# An antibody Fv against the ribonuclease P protein component

A tryptophan on a β-strand, with a phenylalanine and a tyrosine nearby, marks this otherwise largely basic site. The target is the ribonuclease P protein component from an unclassified Elusimicrobiota bacterium, possibly just one domain of it. All structures and binding outcomes here are computed, and none comes from an assay.

Target: MKKFAFSRTARLRLKKDFEAVFAEARKTITSDLVMWHSGGDAEKKIGLMVSKKTGGAVQRNRLKRLLREAFRLSKDELKGSARLIIYPKAGCAIKNLAQARTALDTIWHKARLKK

Starting Fv: VH: QVQLVQSGAEVKKPGSSVKVSCKASGYTFTSNSIHWVRQAPGQGLEWIGYIYPSDGETEYNQKFKDKATITADESTNTAYMELSSLRSEDTAVYYCARLVLSFDYWGQGTLVTVSS VL: DIQMTQSPSTLSASVGDRVTITCSASSSNDLLHWYQQKPGKAPKLLIYTVSNLASGVPARFSGSGSGTEFTLTISSLQPDDFATYYCHQNVSYPLTFGQGTKVEVK

Predicted starting complex, target first:
Amino acid sequence: MKKFAFSRTARLRLKKDFEAVFAEARKTITSDLVMWHSGGDAEKKIGLMVSKKTGGAVQRNRLKRLLREAFRLSKDELKGSARLIIYPKAGCAIKNLAQARTALDTIWHKARLKK
Amino acid sequence: QVQLVQSGAEVKKPGSSVKVSCKASGYTFTSNSIHWVRQAPGQGLEWIGYIYPSDGETEYNQKFKDKATITADESTNTAYMELSSLRSEDTAVYYCARLVLSFDYWGQGTLVTVSS
Amino acid sequence: DIQMTQSPSTLSASVGDRVTITCSASSSNDLLHWYQQKPGKAPKLLIYTVSNLASGVPARFSGSGSGTEFTLTISSLQPDDFATYYCHQNVSYPLTFGQGTKVEVK
């Protein structure tokens, strides 16, 4: 099995899954991100909320890809199961994968989600 | 059935302190942060800070950092806010509120009056 | 700090009027909420995340907007709607409210 393979089941995809996280979530805010998290499935999952006003479709899709890839590479550092929703703030400084990984590490540490 | 019930009104002298309580029921107290919001007479709403009860994490509006201390007691499902070195301009209604996406449930408010 | 500016500060209206309140944020966000407050009462959530009605809120209330400009609309004002309305952001600390809009009887 590839060490860092990305699974489609690692995404929160359905409206009901987002609503379930929002119903009982801890909210955490850093300079770049807002995150909600709750316990959940055996597999760690991420949903993304990227505002249409953050930028054009290309810019938004690139940011989504960076955050998903950063999650895929870093999720084994998380405690147990977790459902995460990530909202990049206006003016977010994330431009590359290393910055995305740092932003996730920072907010995960603040939320006490790191192993 | 989520309910936040606050302690009663207080009349205090300048220089004293007050501790306002906010007892939660109808949900798992440790699942969400409890925030404090003040409203001076005839004025708008002003965020003070929060506590996340499970681990005691707090964040404060810088304006209130040296004024307010927020704590929680998991055994009684109660959040507290202590205001120190009271002055007349601290006269206000103080609300607690639960945050998830928004402030979906509010306490009834506690009037703190500071007069000489 | 994200500044939230509401307009107008006060408006006079009659039952049946269409009422529109605006909120301008100094920084773009989609986590904009609206609260109603009556004298002597705690604020009550009306609308969360721009346009979603809270449970039990009448359909005459609606929210719209994006980026930095948002509106709360009451399609046909009812006697129960005379109150003060606040917009609120919770995307950055400190969390901030608009200064409020008082809707009062004409």

Binder residues carry HC or LC, for heavy or light chain, and unprefixed residues belong to the target. Numbering is sequential along each chain rather than by an antibody convention. Each trial modifies, and is compared with, the best design so far, which I call the template.

## CDR-H3 and the aromatic patch

For the HC L101E variant, the predicted strength of binding persists. The CDR-H3 leucine rests against F22 and W36, whereas glutamate keeps only F22. Its methylenes may supply enough nonpolar surface, and HC N32 and HC L99 pick up contacts with A23 and K27. The template keeps leucine.

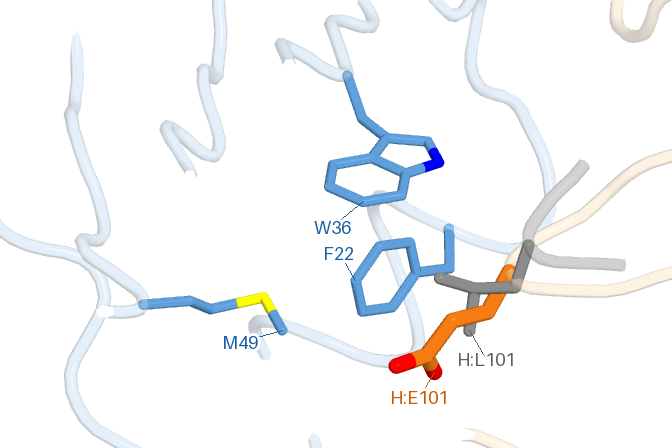
HC L101E beside F22, W36 and M49, with the old side chain gray, the new one orange and target residues blue. These views use one predicted model apiece and draw its polar contacts as dashes; only those that persist from model to model count as bonds in the text.

## The heavy chain along A23 to K27

Here HC S31E with HC Y52Q keeps modelled binding steady. In CDR-H1, a serine that grazes E24, A25 and R26 gives way to a carboxylate near E24, a like charge. In CDR-H2, glutamine lies against R26 as tyrosine did. The pair is tolerated but not retained.

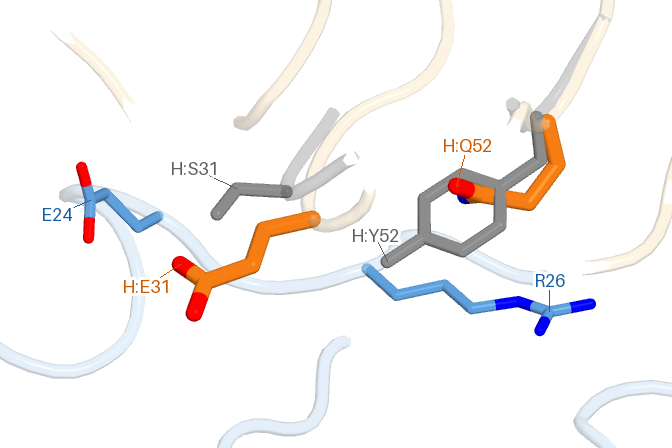
HC S31E and HC Y52Q with E24 and R26.

The HC S31K variant's affinity is estimated to be higher than the template's. Lysine lies along E24, HC T28 gains a hydrogen bond to that glutamate and HC V100 meets A25, although HC N32 loses its bond to the A25 backbone. A long, positive side chain plausibly suits this acidic spot, even without a salt bridge. This becomes the template.

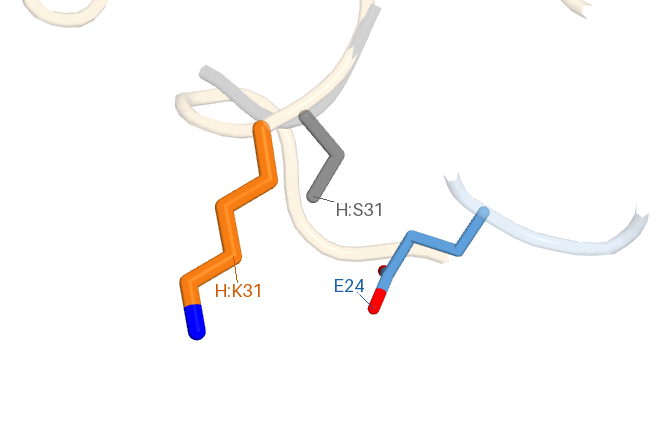
HC S31K beside E24.

Per the model, binding after HC N32R and LC D30L moves neither up nor down. Asparagine merely leans on E24, while arginine also hydrogen-bonds to the A23 and E24 backbone. In CDR-L1, leucine gives up the aspartate's bonds to S51 and Y87, but neighbouring LC N29 steps in at S51 and T54. Gains and losses may cancel, and the template stands.

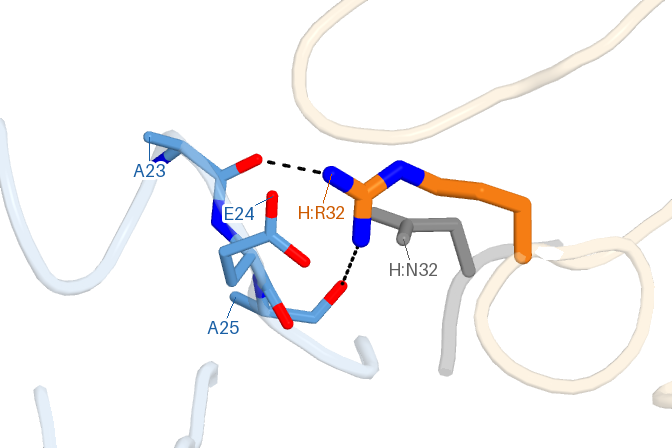
HC N32R with A23, E24 and A25.

HC N32K with HC L99G yields a looser predicted binder. Lysine reaches the A23 backbone, while glycine removes a light CDR-H3 contact with A25 and K27. HC V100 also loses its backbone hydrogen bond to W36. Glycine may make the loop too flexible, but I cannot separate the substitutions, and neither is kept.

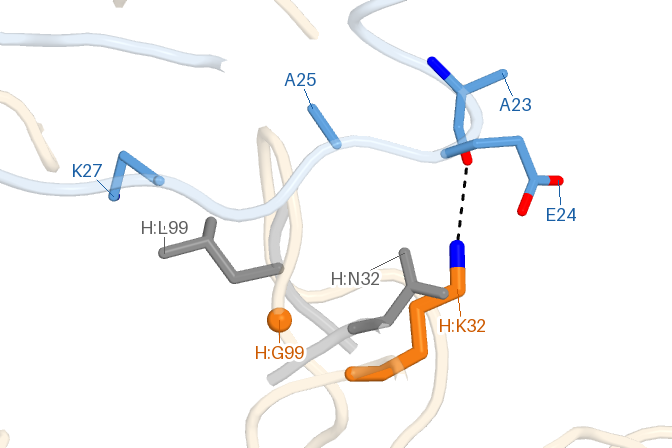
HC N32K and HC L99G with A23, E24, A25 and K27.

## Around W36

For the HC L101M variant, computed binding strength holds. Methionine covers F22 and W36 just as leucine does, which fits their similar size and hydrophobicity. Leucine stays.

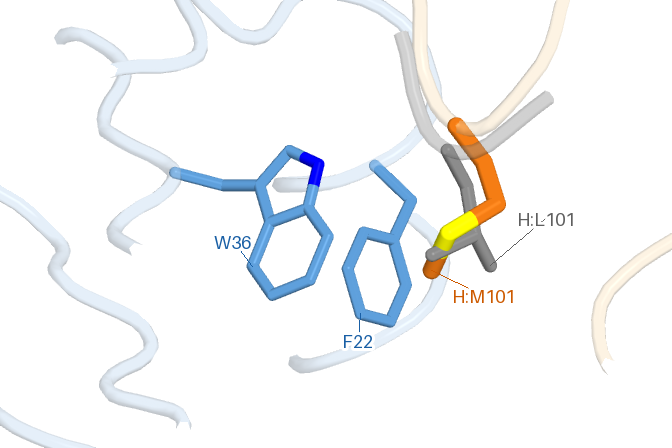
HC L101M against F22 and W36.

Here LC L31N lowers predicted binding sharply. This CDR-L1 leucine sits against W36 and Y87, whereas asparagine only brushes W36. The backbone bond from HC V100 to W36 also goes, and a new salt bridge from HC K31 to E24 does not compensate. A polar amide is probably a poor cover for these rings, and it is discarded.

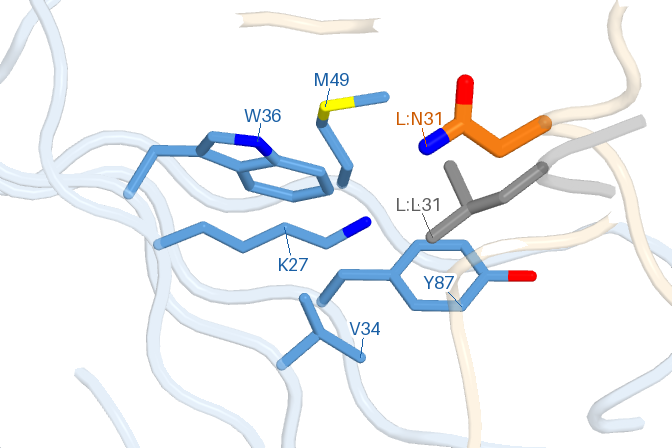
LC L31N among K27, V34, W36, M49 and Y87.

## CDR-H2 and the arginines

With HC S54G and HC E57S together, affinity is estimated to be higher than the template's. HC position 54 makes no lasting target contact as either serine or glycine. At HC 57, a salt bridge to R26 gives way to hydrogen bonds with R26 and R112. The small hydroxyl may fit better between the arginines, or glycine may relax the loop. Neither is tested alone, and both are carried forward.

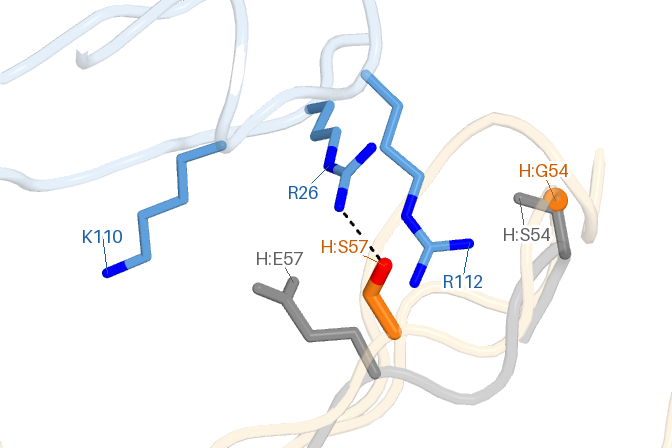
HC E57S and HC S54G with R26, K110 and R112.

## CDR-H3 and the neighbouring light chain

Per the model, binding after HC V100M moves downward. Valine nestles against F22 and A25 while its backbone bonds to W36. Methionine trades all this for contact with A23, and the CDR-H1 hydrogen bonds to E24 are lost. The space seems to suit a compact, branched side chain, so valine stays.

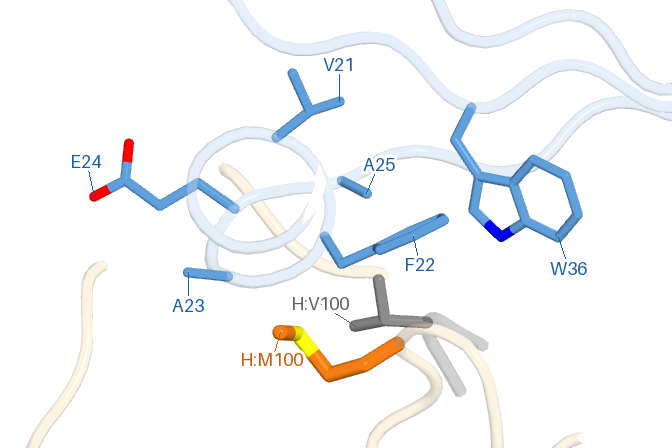
HC V100M with V21, F22, A23, E24, A25 and W36.

LC T49N yields a binder predicted to be looser. The CDR-L2 threonine has no persistent target contact, and asparagine only skims M49. LC V91 shifts from Y87 to V34, and LC L31 loses V34. The cost may be indirect, since the local contacts explain little. Threonine remains.

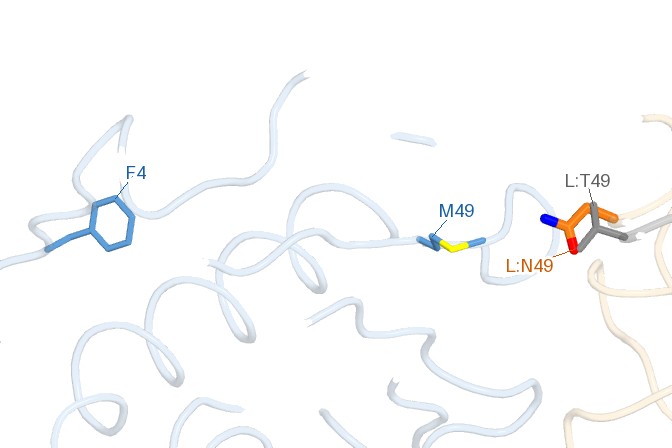
LC T49N near F4 and M49.

For the HC L99E variant, the predicted strength of binding grows. Leucine simply lies against K27, whereas glutamate forms a salt bridge with it, the likely source of the gain. CDR-H1 also resettles, exchanging its hydrogen bonds to E24 for a main-chain bond between HC K31 and A25 and a bond from HC N32 to the A23 backbone. This is the new template.

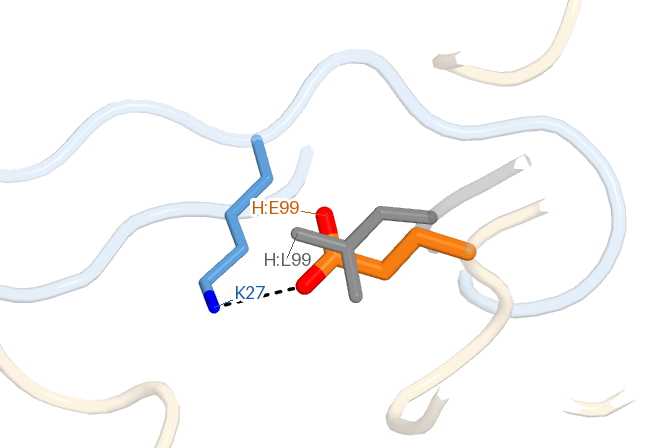
HC L99E beside K27.

## The strand and loop around Y87

Here HC L101D with LC D30F lowers expected binding drastically. The model cannot place this variant on the target with confidence, so I can only say what is removed: leucine's cover of F22 and W36, and aspartate's hydrogen bonds to S51 and Y87. A short carboxylate by aromatic rings and a bulky ring in a polar niche are both plausible culprits. Neither is kept.

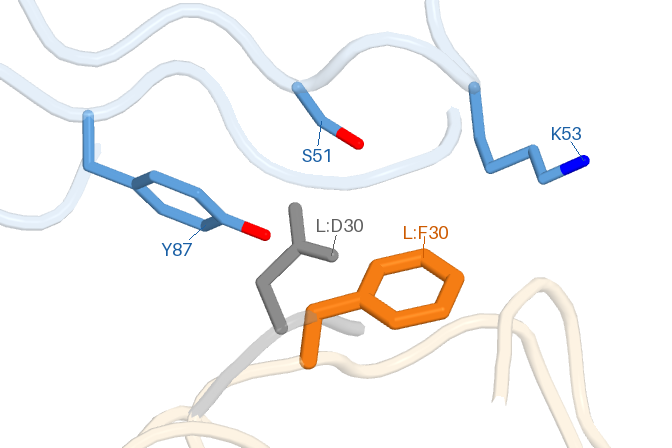
LC D30F laid onto the earlier design's pose, with S51, K53 and Y87.

The LC S92Q variant's affinity is estimated to be close to the template's. The CDR-L3 serine hydrogen-bonds to K89, while glutamine makes only glancing contact with I29 and K89. A new salt bridge from LC D30 to K53 may offset the loss. The template is unchanged.

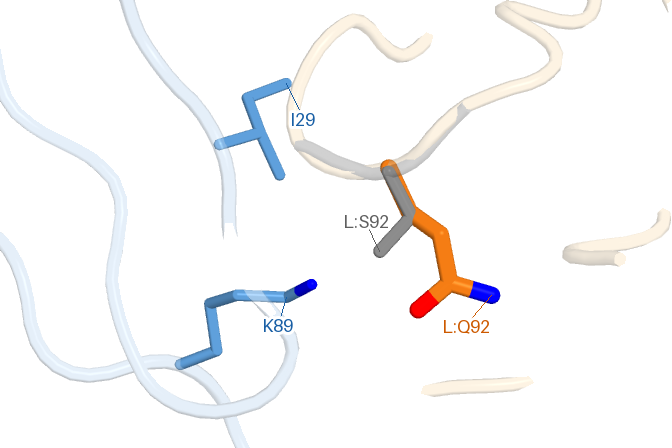
LC S92Q near I29 and K89.

## Back at W36 and F22

Per the model, binding after LC L31N, now on the current template, moves steeply downward. Asparagine does keep leucine's contact with W36 this time, though LC D30 loses a hydrogen bond to Y87 and HC K31 its bond to A25. The contacts hardly account for so large a drop, but the repeat suggests that W36 needs a hydrophobic partner here. Leucine stays.

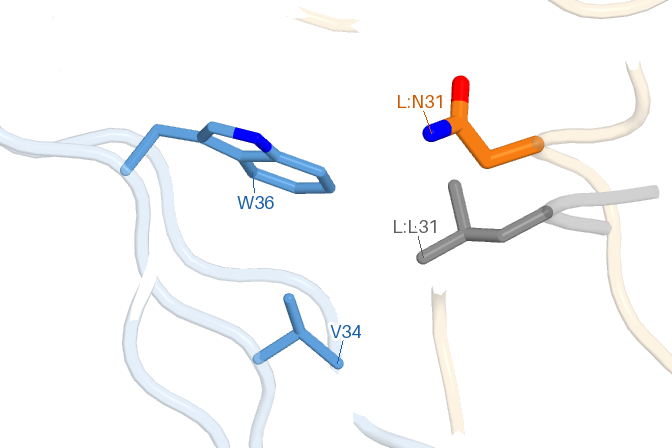
LC L31N with V34 and W36.

HC L101G yields a far looser predicted binder and is dropped. Without a side chain, the position loses W36 and scarcely reaches F22. Since glutamate and methionine were tolerated on earlier templates, I infer that enough length to reach F22 matters more than strict hydrophobicity.

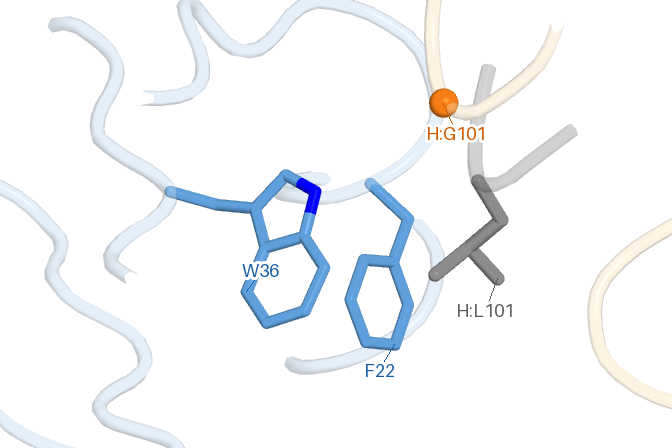
HC L101G with F22 and W36.

## R26 and the polar flanks

For the HC Y52A variant, modelled binding strength shrinks. Alanine still touches R26, but presumably covers much less of it than tyrosine, and HC D55 moves its close contact from R26 to R112. The earlier tolerance of glutamine, within a pair, points to size more than aromaticity. Tyrosine is retained.

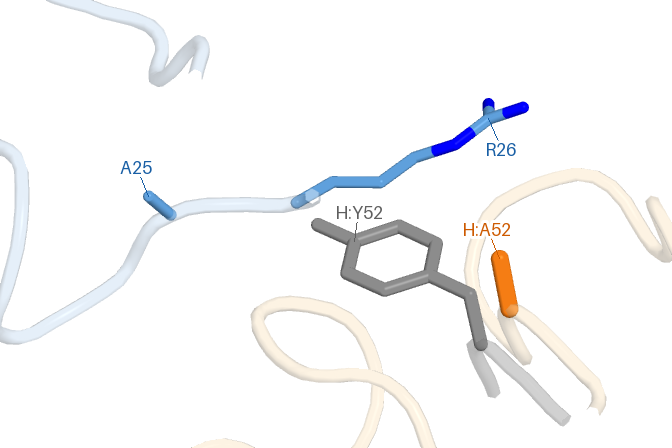
HC Y52A beside A25 and R26.

Here HC D55E with LC D30H lowers predicted binding greatly. The longer CDR-H2 acid keeps the R26 salt bridge but loses the backbone bond to R112. Histidine abandons the hydrogen bonds to S51 and Y87, and CDR-H1 loses contacts along A23 to A25. Both flanks are disturbed, so neither substitution can take sole blame, and neither is kept.

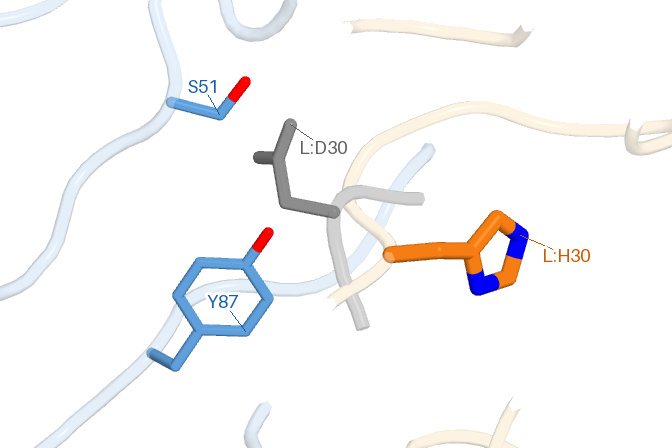
LC D30H with S51 and Y87.

## What the site asks of a binder

The best design overall carries HC S31K, HC S54G, HC E57S and HC L99E. It is predicted to bind far better than the starting Fv, with a confidently modelled interface.

Final Fv: VH: QVQLVQSGAEVKKPGSSVKVSCKASGYTFTKNSIHWVRQAPGQGLEWIGYIYPGDGSTEYNQKFKDKATITADESTNTAYMELSSLRSEDTAVYYCAREVLSFDYWGQGTLVTVSS VL: DIQMTQSPSTLSASVGDRVTITCSASSSNDLLHWYQQKPGKAPKLLIYTVSNLASGVPARFSGSGSGTEFTLTISSLQPDDFATYYCHQNVSYPLTFGQGTKVEVK

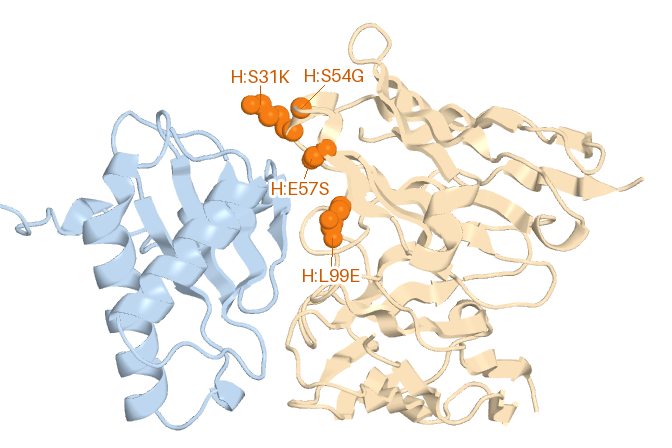
The final complex, with the target pale blue, the binder pale orange and the side chains that differ from the start as orange spheres.

The predictions favor a well-covered aromatic centre: leucine at LC 31 against W36, leucine or methionine at HC 101 across F22 and W36, and compact valine at HC 100. Around it, they favor lysine at HC 31 beside E24 and glutamate at HC 99 opposite K27. R26 is best served by a substantial side chain at HC 52, with aspartate at HC 55 and the HC G54 and HC S57 pair. LC D30 supplies hydrogen bonds to S51 and Y87, although its replacements were only tried in pairs.

The predictions disfavor asparagine at LC 31 or LC 49, methionine at HC 100, and stripping HC 101 or HC 52 down to glycine or alanine. Rings at LC 30 are suspect too. Acid is best placed selectively on this basic surface, since the favored design adds a carboxylate at K27 but gives one up at R26.